# Fitting an antibody to a bacterial DUF7684 protein

A surface that mixes acidic and nonpolar side chains poses a chemical problem. A binder must cover the nonpolar groups without burying charges that have no partner. The target here, a bacterial DUF7684 domain-containing protein, presented such a surface to an antibody Fv.

Target: MQLLVPSVLTHYGAPYLGVRPIQMSYAQKVIIHSKSGANNTLEALVEQFISDGVRFVAVAGKDCALIEDIIDEIVVGDGSDNTRFILTSSHPGESLEEVIQFVRIVTQGTGEPQLVEL

Starting design: VH: QVQLVQSGAEVKKPGSSVKVSCKASGGVSDKDEFGWVRQAPGQGLEWVGSVFPIIDLINYARKFQGRVTITADKSSNIAYMELTSLRFEDTAVYYCARTLNNNGLLSTNYKHYGFAVWGQGTTVTVSS VL: QSALTQPPSASGSPGQSVTISCTGTYNDFLKRYPVSWYQQHAGKVPKLMIFENSKRPSGVPDRFSGSKSGNTASLTVSGLQAEDEADYYCSSLGEHGLSRVFGGGTKLTVL

All structures, and all judgments of whether a change helped binding, came from computation rather than experiment. Each step was compared with the working design, the best so far. Numbering is sequential within each chain, and VH or VL marks antibody residues.

## The CDR-H3 and CDR-L3 loops

Step 1 put asparagine in place of VH Ser107, serine in place of VH Tyr110 and leucine in place of VL Glu95. Predicted binding was reduced. Neither this variant nor the starting design could be placed reliably on the target, so contacts offered no explanation.

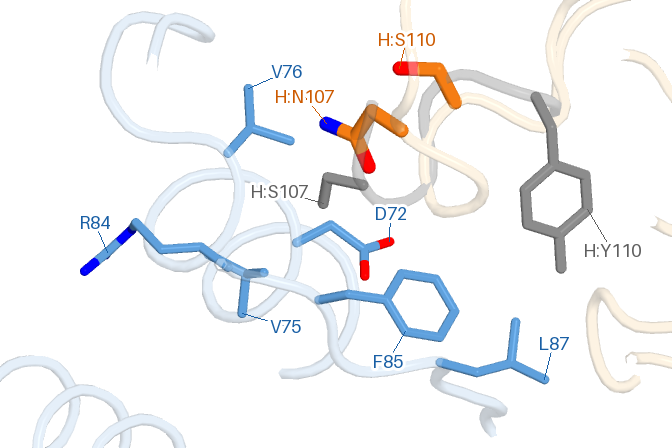
VH Ser107 to asparagine and Tyr110 to serine near target Val76 and Phe85, with old side chains gray, new ones orange and target residues blue. Only one of the repeated predictions is pictured each time, with dashes for its possible hydrogen bonds; the discussion ignores those that don't recur across predictions.

Step 2 tried threonine in place of VH Ser107, and predicted binding was essentially unchanged. Threonine kept the hydroxyl and added a methyl group, but the docking remained uncertain. Serine stayed.

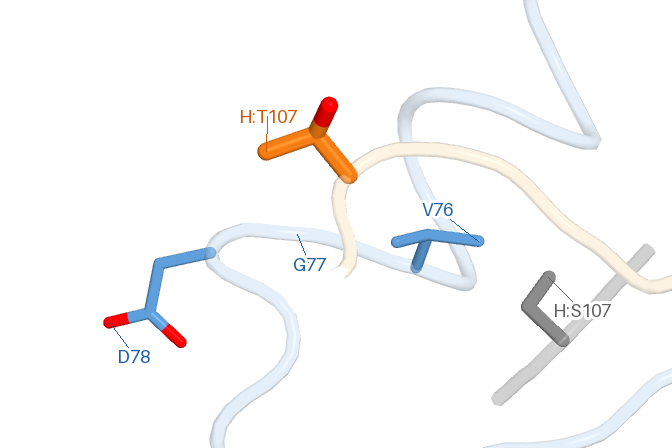
VH Ser107 to threonine near target Val76, Gly77 and Asp78, with the old binder overlaid on the new model.

Step 3, phenylalanine in place of VL His96, was disfavored by the calculation. The ring lost its hydrogen-bonding nitrogens, though without a dependable model no particular bond could be blamed.

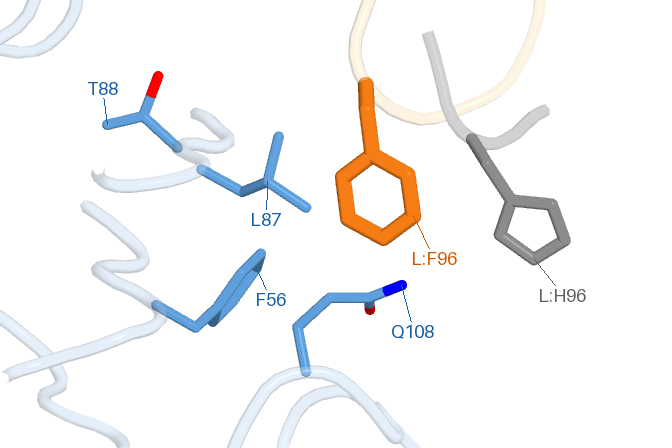
VL His96 to phenylalanine near target Phe56 and Leu87, with the old binder overlaid on the new model.

In step 4, threonine in place of VH Leu106 left computed binding about level. The smaller, more polar side chain did not settle the antibody's position, and leucine was retained.

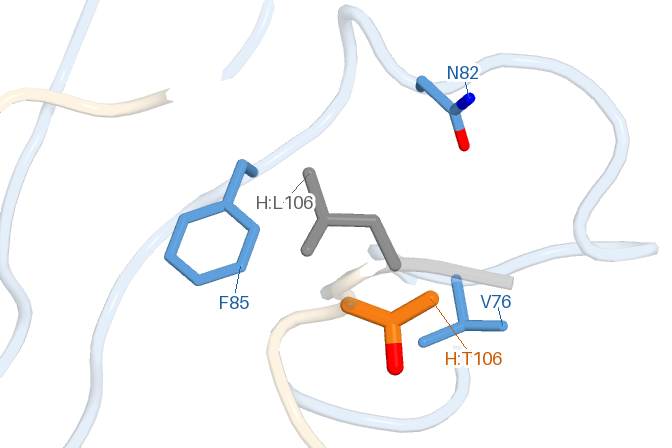
VH Leu106 to threonine near target Val76, Asn82 and Phe85.

Step 5 combined tyrosine in place of VH Asp56, tyrosine in place of VL His96 and arginine in place of VL Leu98. Computed binding went down. With the placement still unresolved, the loss could not be traced to any one change.

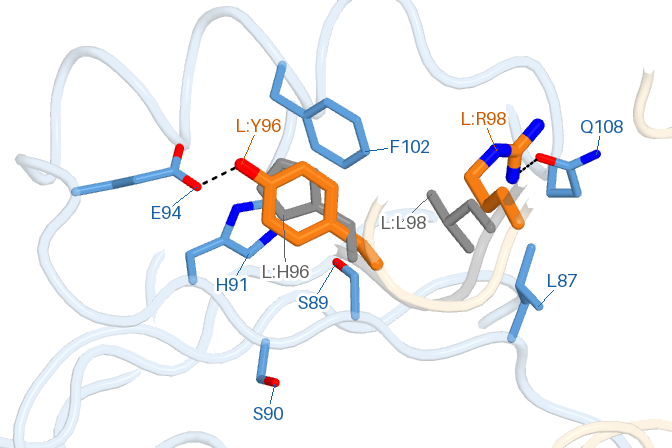
VL His96 to tyrosine and Leu98 to arginine near target Leu87, Glu94 and Phe102.

## The CDR1 loops and their partners

Step 6 introduced leucine in place of VH Lys31, histidine in place of VH Lys111 and phenylalanine in place of VL Arg32. The variant was inferior by the score. Giving up three positive charges may have been costly against an acidic target, but no trustworthy contacts supported that inference. The starting sequence remained the working design.

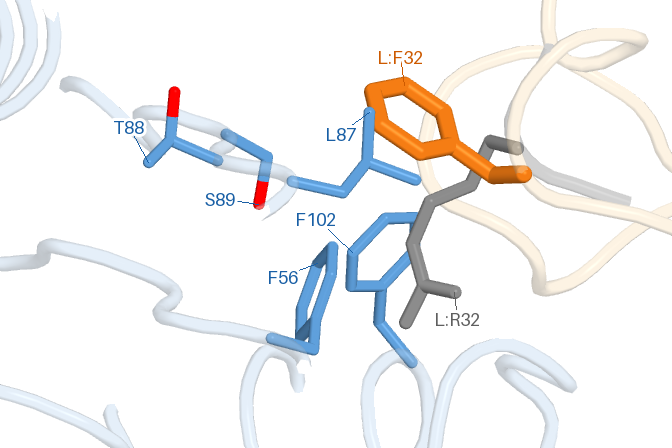
VL Arg32 to phenylalanine near target Phe56, Leu87 and Phe102, with the old binder overlaid on the new model.

Step 7 put alanine in place of VH Lys31, tyrosine in place of VH Phe52 and arginine in place of VH Tyr113. Predicted binding was greatly improved, and all three entered the working design. The antibody now took a defined position, with VH Ala31 against target Phe85 and VH Tyr52 against target Leu87. VH Arg113 had no persistent partner on the target. A methyl group and an aromatic ring plausibly suited this nonpolar patch, but the credit belonged to the three changes together.

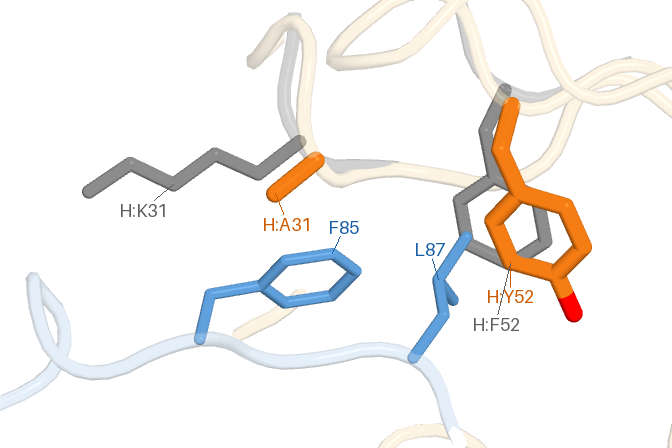
VH Lys31 to alanine and Phe52 to tyrosine beside target Phe85 and Leu87, with the old binder overlaid on the new model.

Step 8, aspartate in place of VH Gly114, was predicted to destabilize the complex severely. Neither residue made lasting contact with the target, yet the antibody shifted. VH Ala31 left target Phe85, and VH Tyr52 moved from target Leu87 to Phe85. Glycine may have allowed a backbone shape or close packing that aspartate could not.

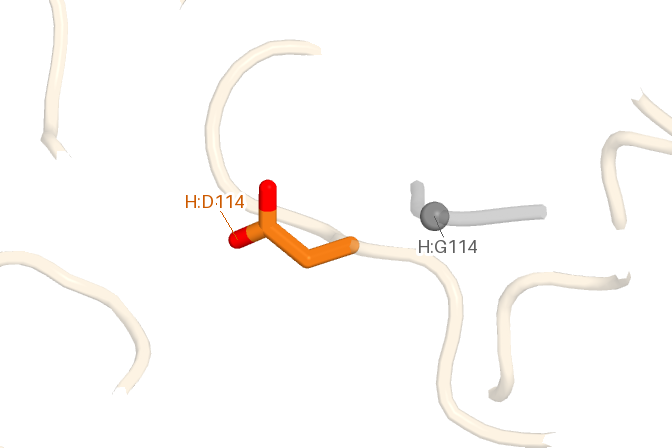
VH Gly114 to aspartate, with no target residue close enough to be drawn.

## CDR-H2 and the nonpolar patch

With lysine in place of VH Ile58 in step 9, predicted binding was little changed. Both residues formed a backbone-to-backbone hydrogen bond with target Val106. Such a bond needs no particular side chain, which probably explained the tolerance. Isoleucine was kept.

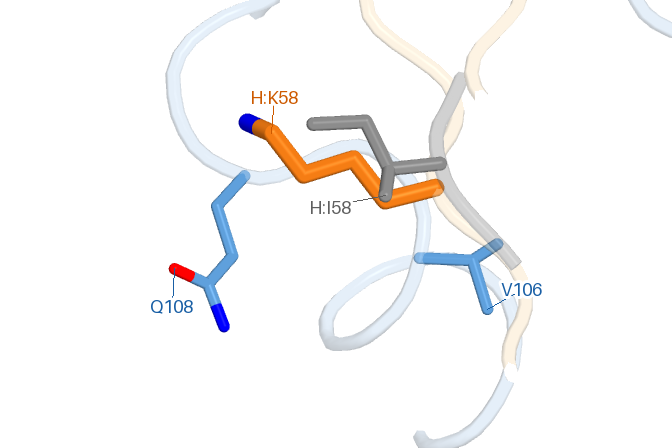
VH Ile58 to lysine beside target Val106 and Gln108.

Step 10 placed valine in place of VH Leu57. The change was predicted to stabilize the complex and was carried forward. Leucine had touched target Phe56, Leu87, Val106 and Thr107, and valine kept all but Thr107. VH Asp30, Tyr52 and Ile55 gained contact with target Phe85, while VH Ile54 left target Arg55 and Phe85, and VH Ile55 left target Gln28. The shorter, still nonpolar side chain may have let its neighbors settle more closely around the Phe85 ring.

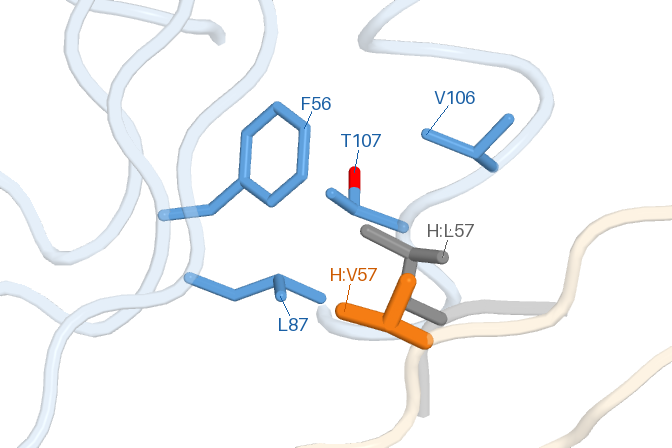
VH Leu57 to valine among target Phe56, Leu87, Val106 and Thr107.

## CDR-H3, CDR-L1 and the polar surface

In step 11, phenylalanine in place of VH Asn101 made computed binding go down. Asparagine had only grazed target Asn82, whereas the ring rested against it, and VH Lys111 gained a salt bridge to target Asp72. However, VH Asp30 lost target Phe85 and VH Val57 lost target Val106. Bulk beside a polar loop may have disturbed packing elsewhere.

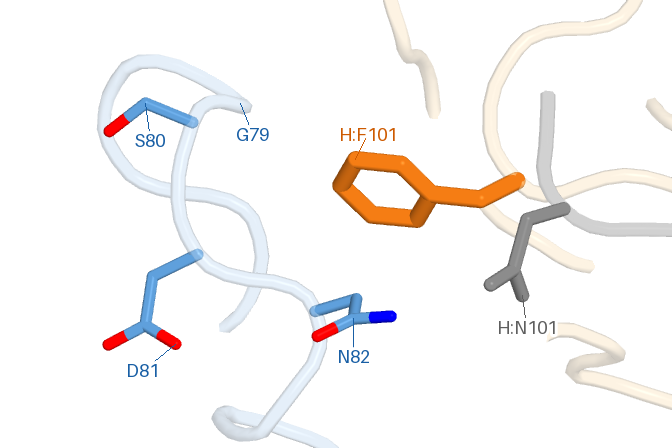
VH Asn101 to phenylalanine near target Gly79, Asp81 and Asn82.

Step 12, arginine in place of VH His112, was strongly disfavored by the calculation. Histidine had lacked a regular target partner, and arginine formed a salt bridge with target Glu73. Meanwhile VH Asp30 and Ala31 lost target Phe85, which VH Asp32 and Ile54 now touched, and VH Val57 lost target Phe56. The new ion pair apparently could not repay this rearrangement.

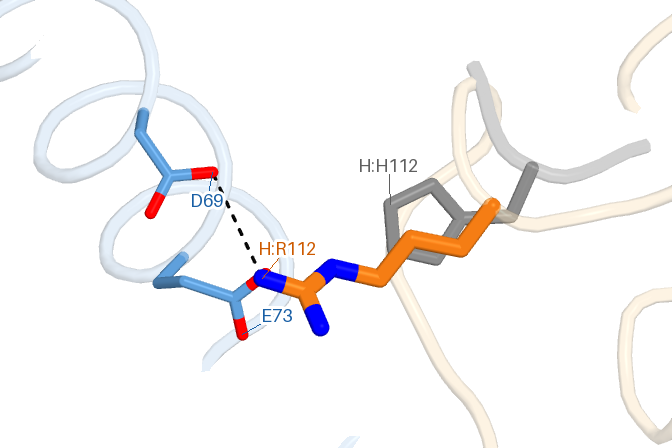
VH His112 to arginine near target Asp69 and Glu73.

Step 13 tried glycine in place of VL Arg32, and predicted binding was sharply reduced. Arginine had formed salt bridges with target Glu68 and Asp69, lain against target Ala65, and hydrogen-bonded to target Ser90 and the Ala65 backbone. Glycine merely brushed Asp69. The antibody shifted, and despite new polar contacts elsewhere, VH Asp30, Ala31 and Tyr52 all lost target Phe85. Arginine's reach and charge seemed to anchor the whole arrangement.

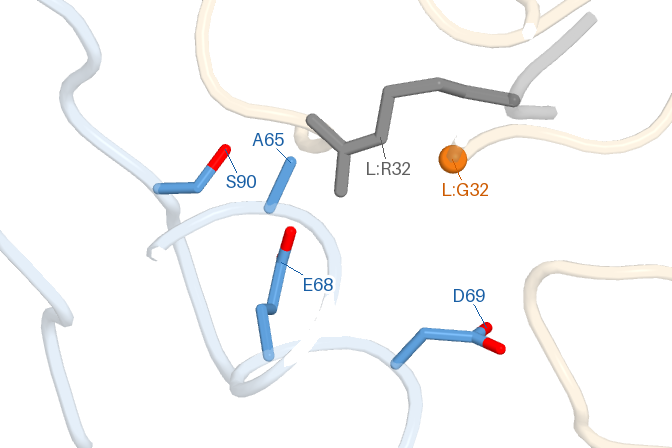
VL Arg32 to glycine beside target Ala65, Glu68, Asp69 and Ser90.

Step 14 combined phenylalanine in place of VH Asn101, arginine in place of VH Tyr110 and arginine in place of VH His112. The variant was far inferior by the score. VH Phe101 lay against target Gly79 and Asn82. VH Arg110 kept tyrosine's contact with target Phe85 and added a hydrogen bond to the target Arg84 backbone, while VH Arg112 only skimmed target Asp69. Packing was lost elsewhere, including that of VH Ile55 on target Leu87. Because the changes at 101 and 112 had each been disfavored alone, the effect of VH Arg110 remained unknown.

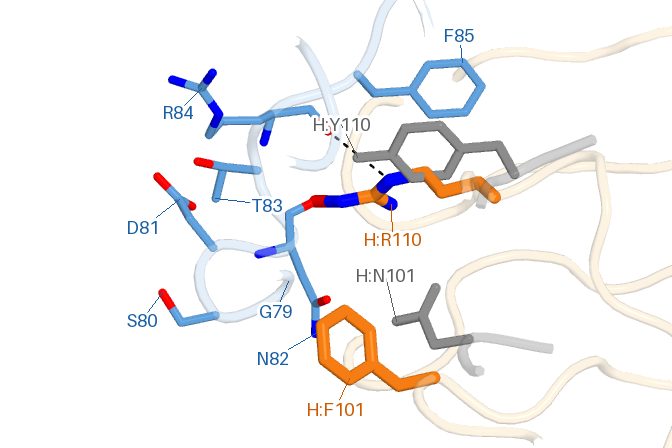
VH Tyr110 to arginine and Asn101 to phenylalanine near target Gly79, Asn82, Arg84 and Phe85.

## The interface as a whole

The best design came from step 10 and carried VH Ala31, Tyr52, Val57 and Arg113. Its interface was modelled with confidence, and its predicted binding far exceeded that of the start.

Final design: VH: QVQLVQSGAEVKKPGSSVKVSCKASGGVSDADEFGWVRQAPGQGLEWVGSVYPIIDVINYARKFQGRVTITADKSSNIAYMELTSLRFEDTAVYYCARTLNNNGLLSTNYKHRGFAVWGQGTTVTVSS VL: QSALTQPPSASGSPGQSVTISCTGTYNDFLKRYPVSWYQQHAGKVPKLMIFENSKRPSGVPDRFSGSKSGNTASLTVSGLQAEDEADYYCSSLGEHGLSRVFGGGTKLTVL

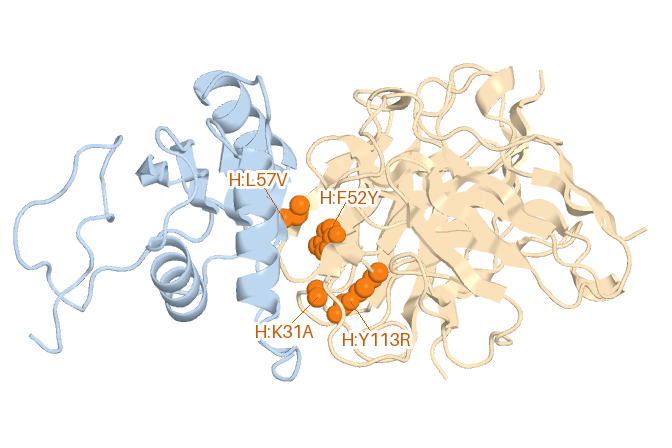
The whole final complex, with the target pale blue, the binder pale orange and side chains that differ from the start as orange spheres.

The predictions favored close nonpolar packing over target Phe56, Phe85, Leu87 and Phe102. VH Ala31, Tyr52, Ile55, Val57 and Tyr110 supplied it along with VL Leu98, and the compact valine was preferred to leucine at VH 57. Beside this patch, VH Asp56 and Ile58 formed backbone hydrogen bonds with target Gln108 and Val106, and position 58 tolerated lysine. VL His96 bonded to target Glu94 and the Ser90 backbone.

At target Glu68 and Asp69, the models favored long, positively charged side chains: VL Arg32 above all, joined at Glu68 by VH Lys111 and the hydrogen-bonding VL Tyr33. They argued against removing that arginine side chain, and against aspartate at VH 114, phenylalanine at VH 101 or arginine at VH 112. Extra contacts at those last two positions did not improve predicted binding, and came with disturbed packing around target Phe85.